# A helical minibinder against a PTS IIA component

The target is a fructose-family PTS system IIA component from Clostridiaceae, or possibly one domain of it. All structures here are models, and every verdict on binding comes from computed scores rather than experiment.

Target sequence: MDIKNLININLIKAEIKATRKEEVIKELAELLDQNNKLNSLEVYLHDVFKREEEYTTGIGRGIAIPHGKSEGVKESCIAIGKCNDVEWDSMDGNPVKIVILIAVPLSGAQNEHLMILAKLAELLMDEEFTQNLVNSKNPEDIYRLLTGQEELAS

Starting binder: DEEEERLKRALRRFFKRLLRELGVEVSEEEFDEVMDDEVIEEFARIFEKNGVNFYFDDNGEGFSFIERLMIVFAYDVIDAIRKRKKKKQ

In silico complex, binder last:
Amino acid sequence: MDIKNLININLIKAEIKATRKEEVIKELAELLDQNNKLNSLEVYLHDVFKREEEYTTGIGRGIAIPHGKSEGVKESCIAIGKCNDVEWDSMDGNPVKIVILIAVPLSGAQNEHLMILAKLAELLMDEEFTQNLVNSKNPEDIYRLLTGQEELAS
Amino acid sequence: DEEEERLKRALRRFFKRLLRELGVEVSEEEFDEVMDDEVIEEFARIFEKNGVNFYFDDNGEGFSFIERLMIVFAYDVIDAIRKRKKKKQ
């Protein structure tokens, strides 16, 4: 599994207008739907909110990773957005600045969502990566960070 | 290699303890069906690459960043176990 197959530049929002957790999640889920990643926005959102109710996905350092494995998802994908210090009940007590929304279909491998989370955890453990992600100003920079693209020869 | 196998065993113990602390009772079979060798090996590789030692802190000092990630992950493991039980009915 490769993160670059899960995202494209159209799934990145440099500026989320919403200021509440549920609205931020909805805005990113709508982005997935607009890009034909969902069978049902409503079903997917229900599953994401149900997971979020179990325990916060606000892992600290300004990052949240809301997610859902759902019949409402066509294919595995990620949407990312920057937001303005949204309250998430994060484990370190800090507000969220970056939201990584993960969508996984039920039809995939039994452990596909666990593998996606593991790959994201590897990226997020790199403090320089997380700092650069929080400080990014545009979708192109966010995309480059996530995919690990090397600079092509000019 | 021998160090990778040690990390895998430590990871399994850590997750089983975490699930128990979250009030989830699972059999060894149920756990192994979800936390199969592929999942465990991926986390062991990540921990080894980053030089992360398992640390088990139950004195209220709070969780490190990696432990917070593992807590999020543990809730997904619980969900997967519940779904497998439901399908076997």
């Amino acid at each position: 599994m490769d993160i670059k197959n899960l995202i494209n530049i159209n799934l990145i929002k440099a500026e989320i207008k919403a200021t509440r957790k549920e609205e931020v999640i909805k805005e990113l889920a709508e982005l997935l739907d607009q890009n034909n990643k969902l069978n049902s926005l409503e079903v997917y959102l229900h599953d994401v909110f149900k997971r979020e109710e179990e325990y916060t996905t606000g892992i600290g350092r300004g990052i949240a990773i809301p997610h859902g494995k759902s019949e409402g998802v066509k294919e595995s994908c990620i949407a990312i957005g920057k937001c303005n210090d949204v309250e998430w009940d994060s484990m370190d007590g800090n507000p969220v600045k970056i939201v990584i929304l993960i969508a996984v279909p039920l039809s995939g491998a039994q452990n596909e969502h666990l593998m996606i989370l593991a790959k994201l955890a590897e990226l997020l453990m790199d403090e320089e990566f997380t700092q650069n992600l929080v400080n990014s100003k545009n979708p192109e920079d966010i995309y480059r960070l996530l995919t690990g693209q090397e600079e092509l020869a000019s | 290699d021998e160090e990778e196998e040690r990390l895998k065993r430590a990871l399994r113990r850590f997750f089983k303890r975490l699930l128990r602390e979250l009030g989830v009772e699972v059999s060894e079979e149920e756990f192994d069906e979800v936390m199969d060798d592929e999942v465990i090996e991926e986390f062991a590789r990540i921990f080894e690459k980053n030089g992360v030692n398992f640390y088990f802190d139950d004195n209220g000092e709070g969780f490190s960043f990696i432990e917070r990630l593992m807590i999020v992950f543990a809730y997904d493991v619980i969900d997967a176990i519940r779904k497998r039980k439901k399908k076997k009915q």

The 89-residue binder meets the target mainly through its third and fourth helices. Helix 3 lies along the target helix bearing M115, A118 and E122. Helix 4 sets F65, L69, V72 and F73 against a hydrophobic surface that includes target I59, I65, L117 and M125, while its D76 pairs with target R51 and H67.

Each trial makes three changes to the baseline, the best design so far, so no change is tested alone.

## Trial 1

With D36→T, L69→Q and Y75→I, predicted affinity falls. The binder's loop residue 36 loses its hydrogen bond to target N111. In helix 4, Q69 keeps target I59 and A121 and trades M125 for L124, while I75 still packs against target E54 and Y55. A polar amide at 69 is probably a poor match for such hydrophobic neighbours. The starting design remains the baseline.

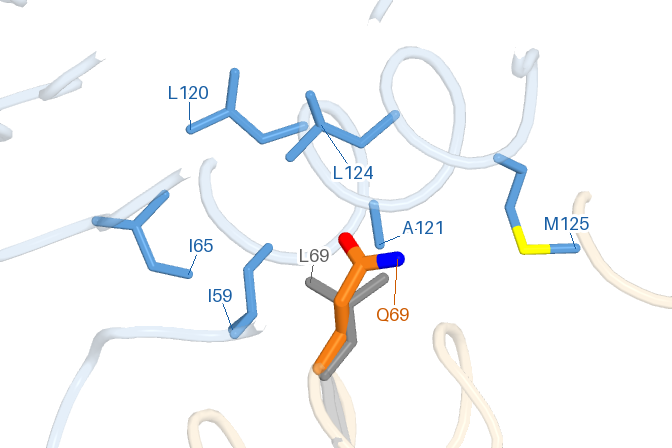
L69→Q near target I59, A121, L124 and M125, with the old side chain gray, the new one orange and target residues blue. The close-ups each come from a single predicted structure, whose polar contacts are dashed; only those that persist from model to model count as bonds in the text.

## Trial 2

V39→L, I46→F and F73→L give a design that is inferior by the score. On helix 3, L39 exchanges target M115 for L114, and F46 additionally reaches A121. On helix 4, the smaller L73 keeps target L117 but loses L114. The salt bridge from binder K49 to target E122 and the hydrogen bond from binder D36 to N111 also disappear, suggesting that even hydrophobic swaps can disturb the fit nearby.

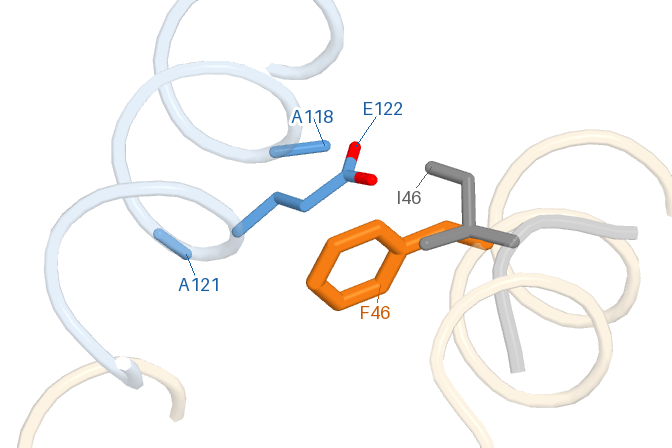
I46→F beside target A118, A121 and E122, with the old binder laid onto the new pose.

## Trial 3

The combination E42→K, I46→D and R68→Y is expected to hurt severely. No reliable binding mode emerges, so only the old contacts offer clues. Binder E42 forms a salt bridge with target K119, which lysine would likely repel. An aspartate at 46 would face target E122, another like charge. Tyrosine may also be unable to reproduce the hydrogen bond from binder R68 to the backbone of target I59.

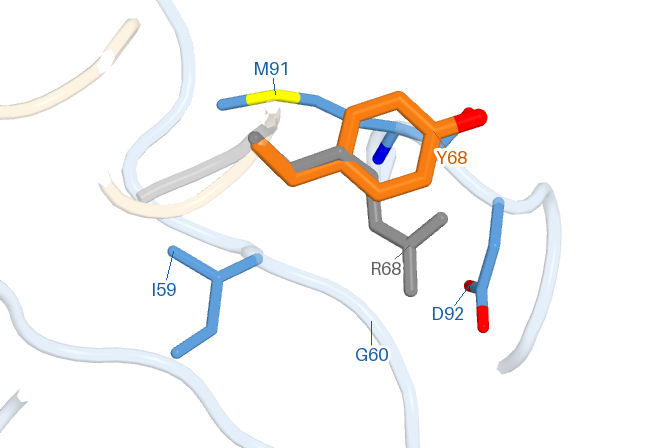
R68→Y with target I59, G60, M91 and D92.

## Trial 4

After K49→Y, V72→D and Y75→V, predicted affinity falls sharply, and the binder's placement is uncertain. In the baseline, binder V72 nestles against target T57 and I65, where burying a carboxylate would probably be costly. The other changes remove the charge that pairs with target E122 and the ring that rests on target E54 and Y55.

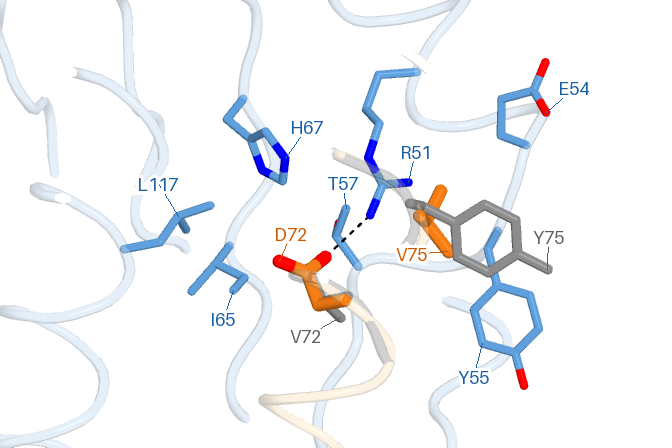
V72→D and Y75→V with target R51, E54, Y55, T57 and I65.

## Trial 5

The variant carrying E33→R, E38→S and V39→E is inferior by the score. It has no dependable modelled pose. Binder E33, in helix 2, has no steady partner in the baseline, but E38 and V39 both lean on target M115. Shortening one and charging the other plausibly weakens the cover over that methionine.

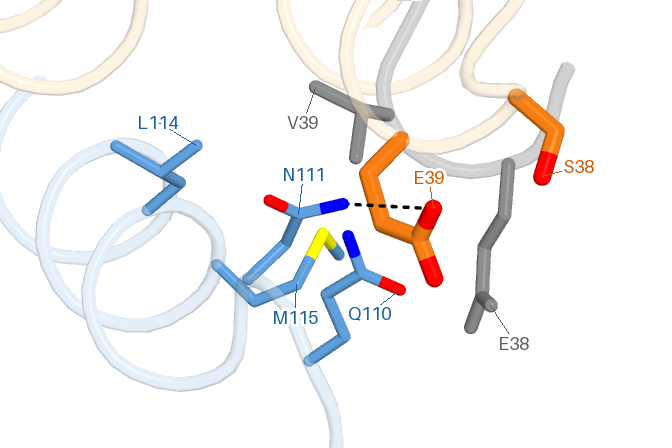
V39→E and E38→S near target N111, L114 and M115.

## Trial 6

V52→N, F65→L and D76→N bring a large fall in predicted affinity. The model cannot settle on a docking arrangement. The binder's loop residue V52 only grazes target M125, whereas F65 spreads over target I59, R61, L124 and M125, an area leucine may not fill. Asparagine keeps the shape of D76 but lacks the charge for its salt bridge with target R51.

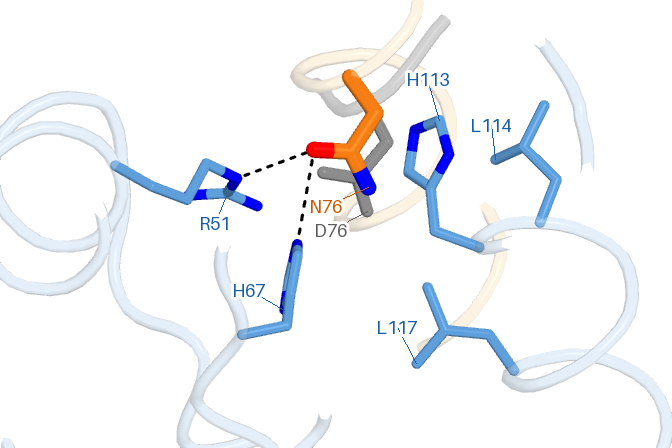
D76→N with target R51, H67, H113 and L117.

## Trial 7

Together, L69→I, Y75→S and D76→S are expected to hurt. Binder I69 holds target A121 but loses I59 and M125, and S75 retains only target Y55. S76 hydrogen-bonds to target R51 and H67, without the former salt bridge or packing. Binder F47 and N50 gain contacts with target M125 and E122 respectively, but these apparently do not offset the thinner interface along helix 4.

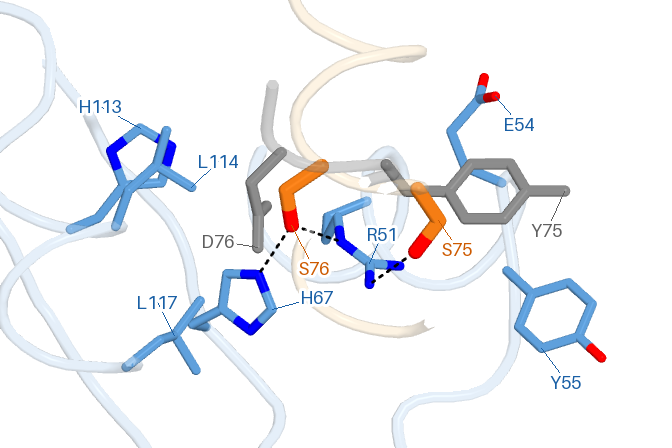
D76→S and Y75→S with target R51, E54, Y55 and H67.

## Trial 8

Predicted affinity falls with E42→Q, F65→L and F73→W. There is no trustworthy pose to inspect. Glutamine gives up the salt bridge to target K119, leucine again removes the ring at binder position 65, and tryptophan may be too bulky where F73 meets target L114 and L117. Their separate effects are unknown.

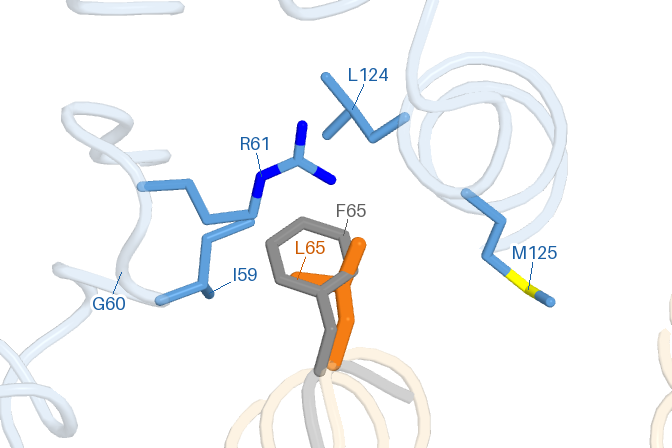
F65→L with target I59, R61, L124 and M125.

## Trial 9

F65→R, I66→L and I71→V leave the design far inferior by the score. Its position on the target is unresolved. Arginine at 65 would bring a positive charge onto a largely hydrophobic patch beside target R61, a plausible source of trouble. The milder changes alter the side chains touching target M125 (binder 66) and target Y55 and M91 (binder 71).

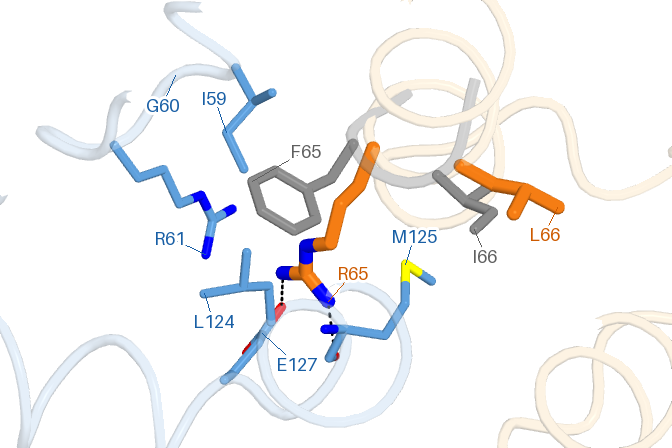
F65→R and I66→L near target I59, R61, L124 and M125.

## Trial 10

The changes V39→F, V52→I and V72→K are expected to hurt. The prediction yields no firm pose. Lysine would place a long, charged chain where binder V72 fits against target T57 and I65, and phenylalanine at 39 may crowd target N111 and M115. The starting design stays the baseline.

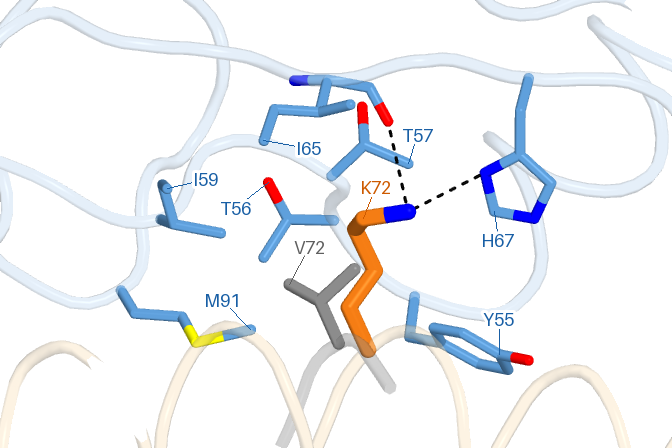
V72→K with target Y55, T57, I59 and I65.

## Trial 11

With E42→V, L69→W and A80→D, predicted affinity rises sharply. Binder W69 keeps target I59 and A121 and, although it leaves M125, reaches I65, L117, L120 and L124. Its broad indole appears to fill a hydrophobic hollow that leucine only partly occupies.

On helix 3, V42 packs against target M115, A118, K119 and E122, giving up the salt bridge to K119 but also the like-charge approach to E122. Binder I46 shifts from target A118 toward A121 and M125. On helix 4, D80 adds a hydrogen bond to target H113. Any of these may contribute, and all three changes enter the baseline.

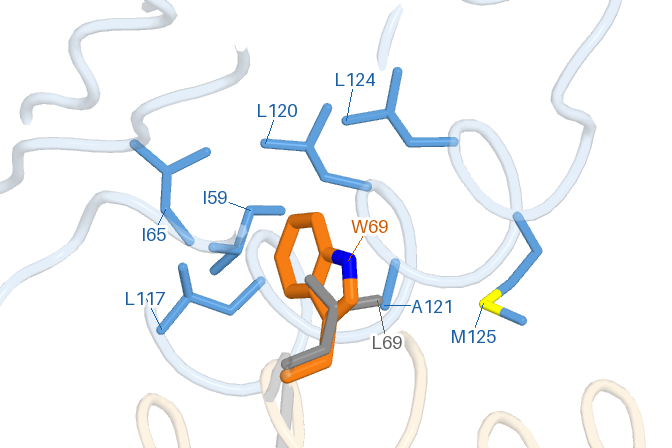
L69→W among target I59, I65, L117, L120, A121 and L124.

## Trial 12

V39→I, N50→Y and G62→A make the design superior by the score. Binder I39 keeps target M115 and extends to L114. At the end of helix 3, Y50 turns a glancing touch on target M125 into packing and hydrogen-bonds to the backbone of target D126. A62 barely reaches the target, though alanine may steady helix 4, and neighbouring binder E61 gains a salt bridge with target R61. This variant becomes the baseline.

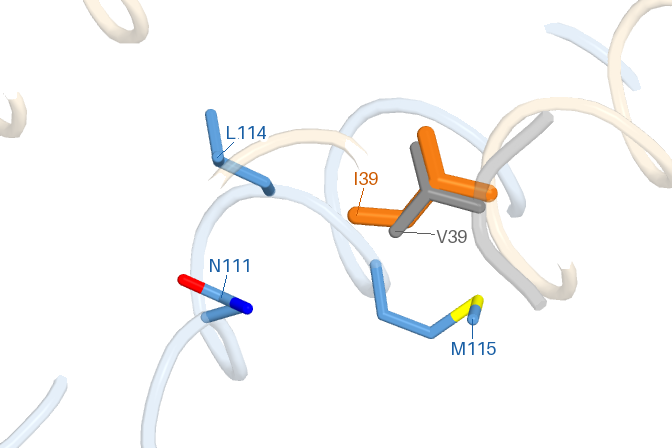
V39→I beside target N111, L114 and M115.

## Trial 13

Introducing L22→Y, V34→A and F65→Y is expected to hurt greatly. Binder position 22, in helix 1, has no steady target contact either way. In helix 2, position 34 loses its backbone hydrogen bond to target N111. Y65 preserves the packing of phenylalanine and even adds a hydrogen bond to the backbone of target L124. These contacts do not explain so large a loss.

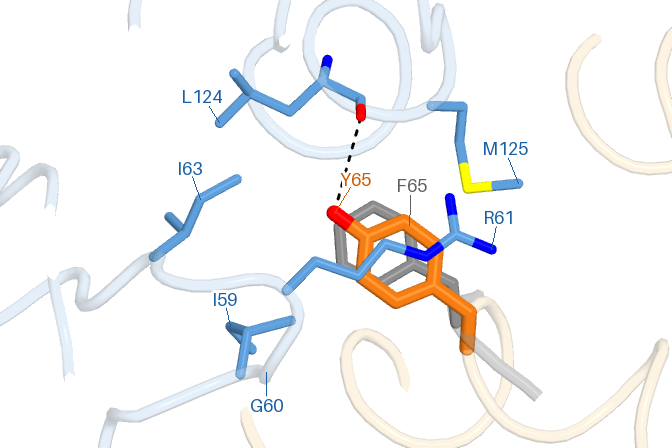
F65→Y with target I59, R61, L124 and M125.

## Trial 14

Predicted affinity falls after E33→K, R45→E and V72→W. Binder K33 retains the backbone hydrogen bond to target N111, but E45, on helix 3, turns a salt bridge with target E122 into a like-charge encounter. W72 touches a wide area, including target Y55, I65 and M91, and hydrogen-bonds to the backbone of T56. However, the backbone hydrogen bond from binder 72 to target R51 vanishes, as does that from binder R68 to target I59. The larger ring may be displacing useful interactions.

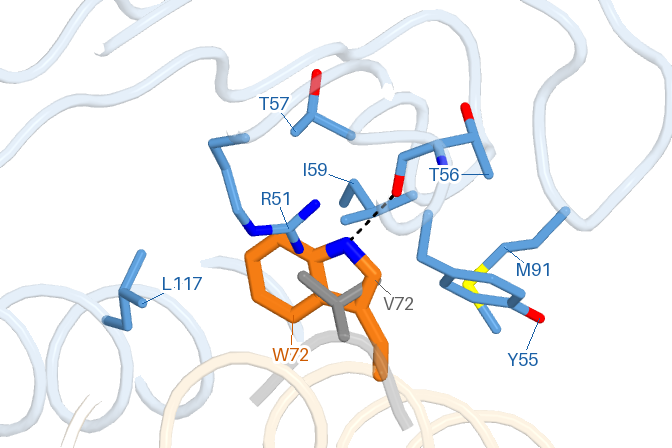
V72→W among target R51, Y55, T56, I59 and M91.

## Trial 15

The design with V42→N, I66→L and R84→E is inferior by the score. Binder N42 hydrogen-bonds to target E122, but its packing shrinks to A118. L66 still meets target M125. Late in helix 4, E84 keeps a hydrogen bond to target Q110 while losing the packing there and the bond to N111. Reduced coverage at either 42 or 84 could account for the result.

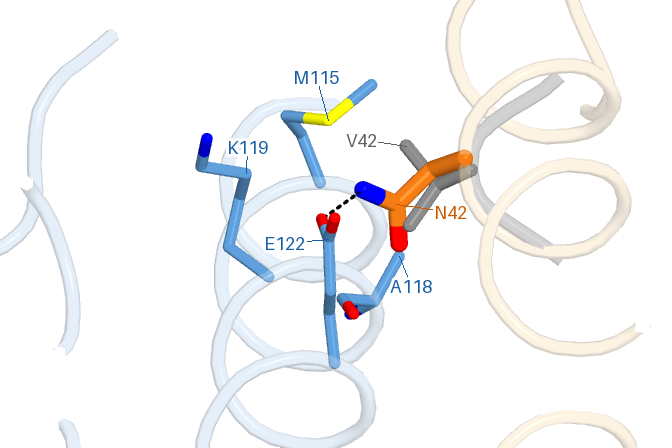
V42→N facing target M115, A118, K119 and E122.

## Trial 16

V42→A, E61→Q and Y75→N cause a steep fall in predicted affinity. Binder A42 scarcely reaches target A118 and E122, Q61 loses the salt bridge with target R61, and N75 keeps target Y55 but not E54. Binder D80 also loses its hydrogen bond to target H113. Losses spread across both helices probably add up.

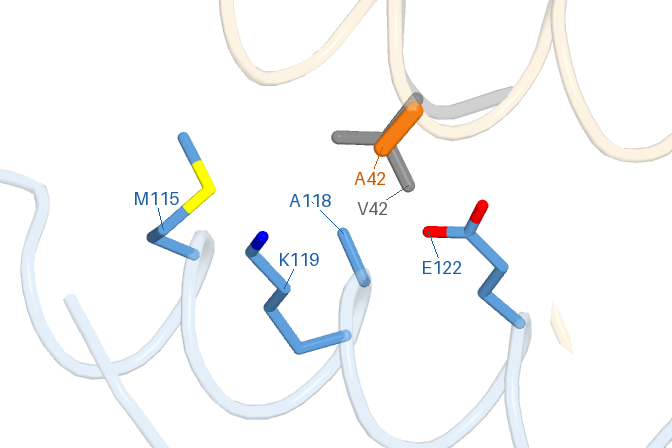
V42→A facing target M115, A118, K119 and E122.

## Trial 17

E33→D, Y50→F and W69→M are expected to hurt. Binder D33 no longer holds target N111. F50 still packs on target M125 but, lacking a hydroxyl, forfeits the hydrogen bond to the D126 backbone. M69 keeps target I59, I65 and A121 while losing L120 and L124, consistent with a hollow that suits a larger side chain. The baseline is unchanged.

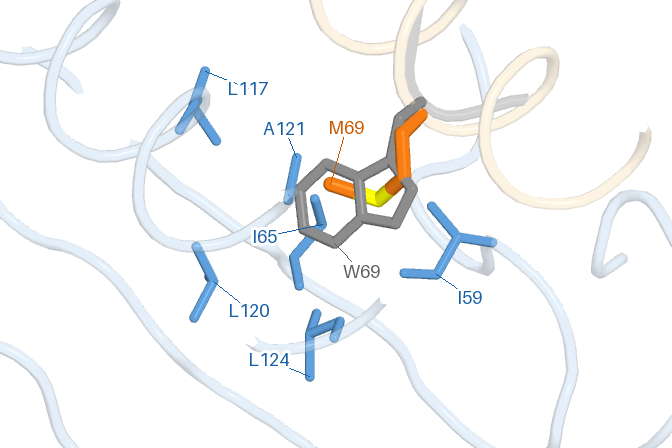
W69→M among target I59, I65, L120, A121 and L124.

## The final design and what the target favors

The best design comes from trial 12 and carries V39→I, E42→V, N50→Y, G62→A, L69→W and A80→D. It is far superior to the start by the score, and its interface is predicted with confidence.

Final binder: DEEEERLKRALRRFFKRLLRELGVEVSEEEFDEVMDDEIIEVFARIFEKYGVNFYFDDNGEAFSFIERWMIVFAYDVIDDIRKRKKKKQ

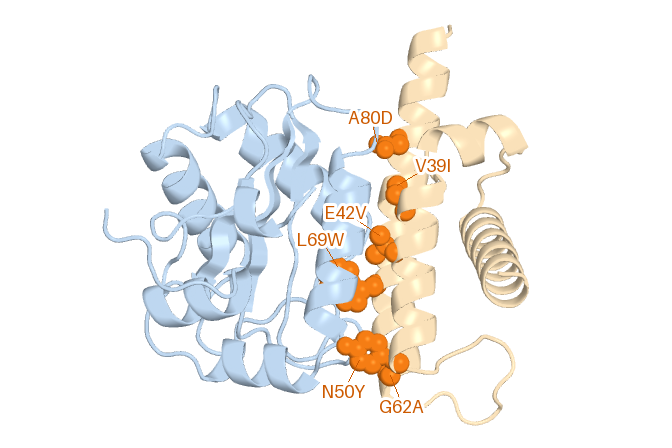
The final complex, with the target pale blue, the binder pale orange and side chains that differ from the start as orange spheres.

Because the changes come in groups, preferences at single positions are inferences. The predictions favor a hydrophobic centre on binder helix 4: tryptophan at 69 against target I59, I65, L120, A121 and L124, supported by phenylalanines at 65 and 73, a compact valine at 72 and tyrosine at 75. Along helix 3 they favor branched hydrophobic side chains at 39, 42 and 46, with a tyrosine at 50 that both covers target M125 and bonds to the D126 backbone.

Around this centre, the predictions favor matched polar partners: binder D76 with target R51 and H67, binder D80 with H113, binder R45 with E122, and binder E61 with target R61. Binder arginines at 68 and 84 bond to the target's I59 backbone and to Q110 and N111, respectively.

The predictions argue against charges at hydrophobic positions 39, 46, 65 and 72, acidic residues facing target E122, and smaller side chains at 42, 69 or 75 than the final design carries. Extra bulk appears useful only where there is room for it without displacing neighbouring hydrogen bonds.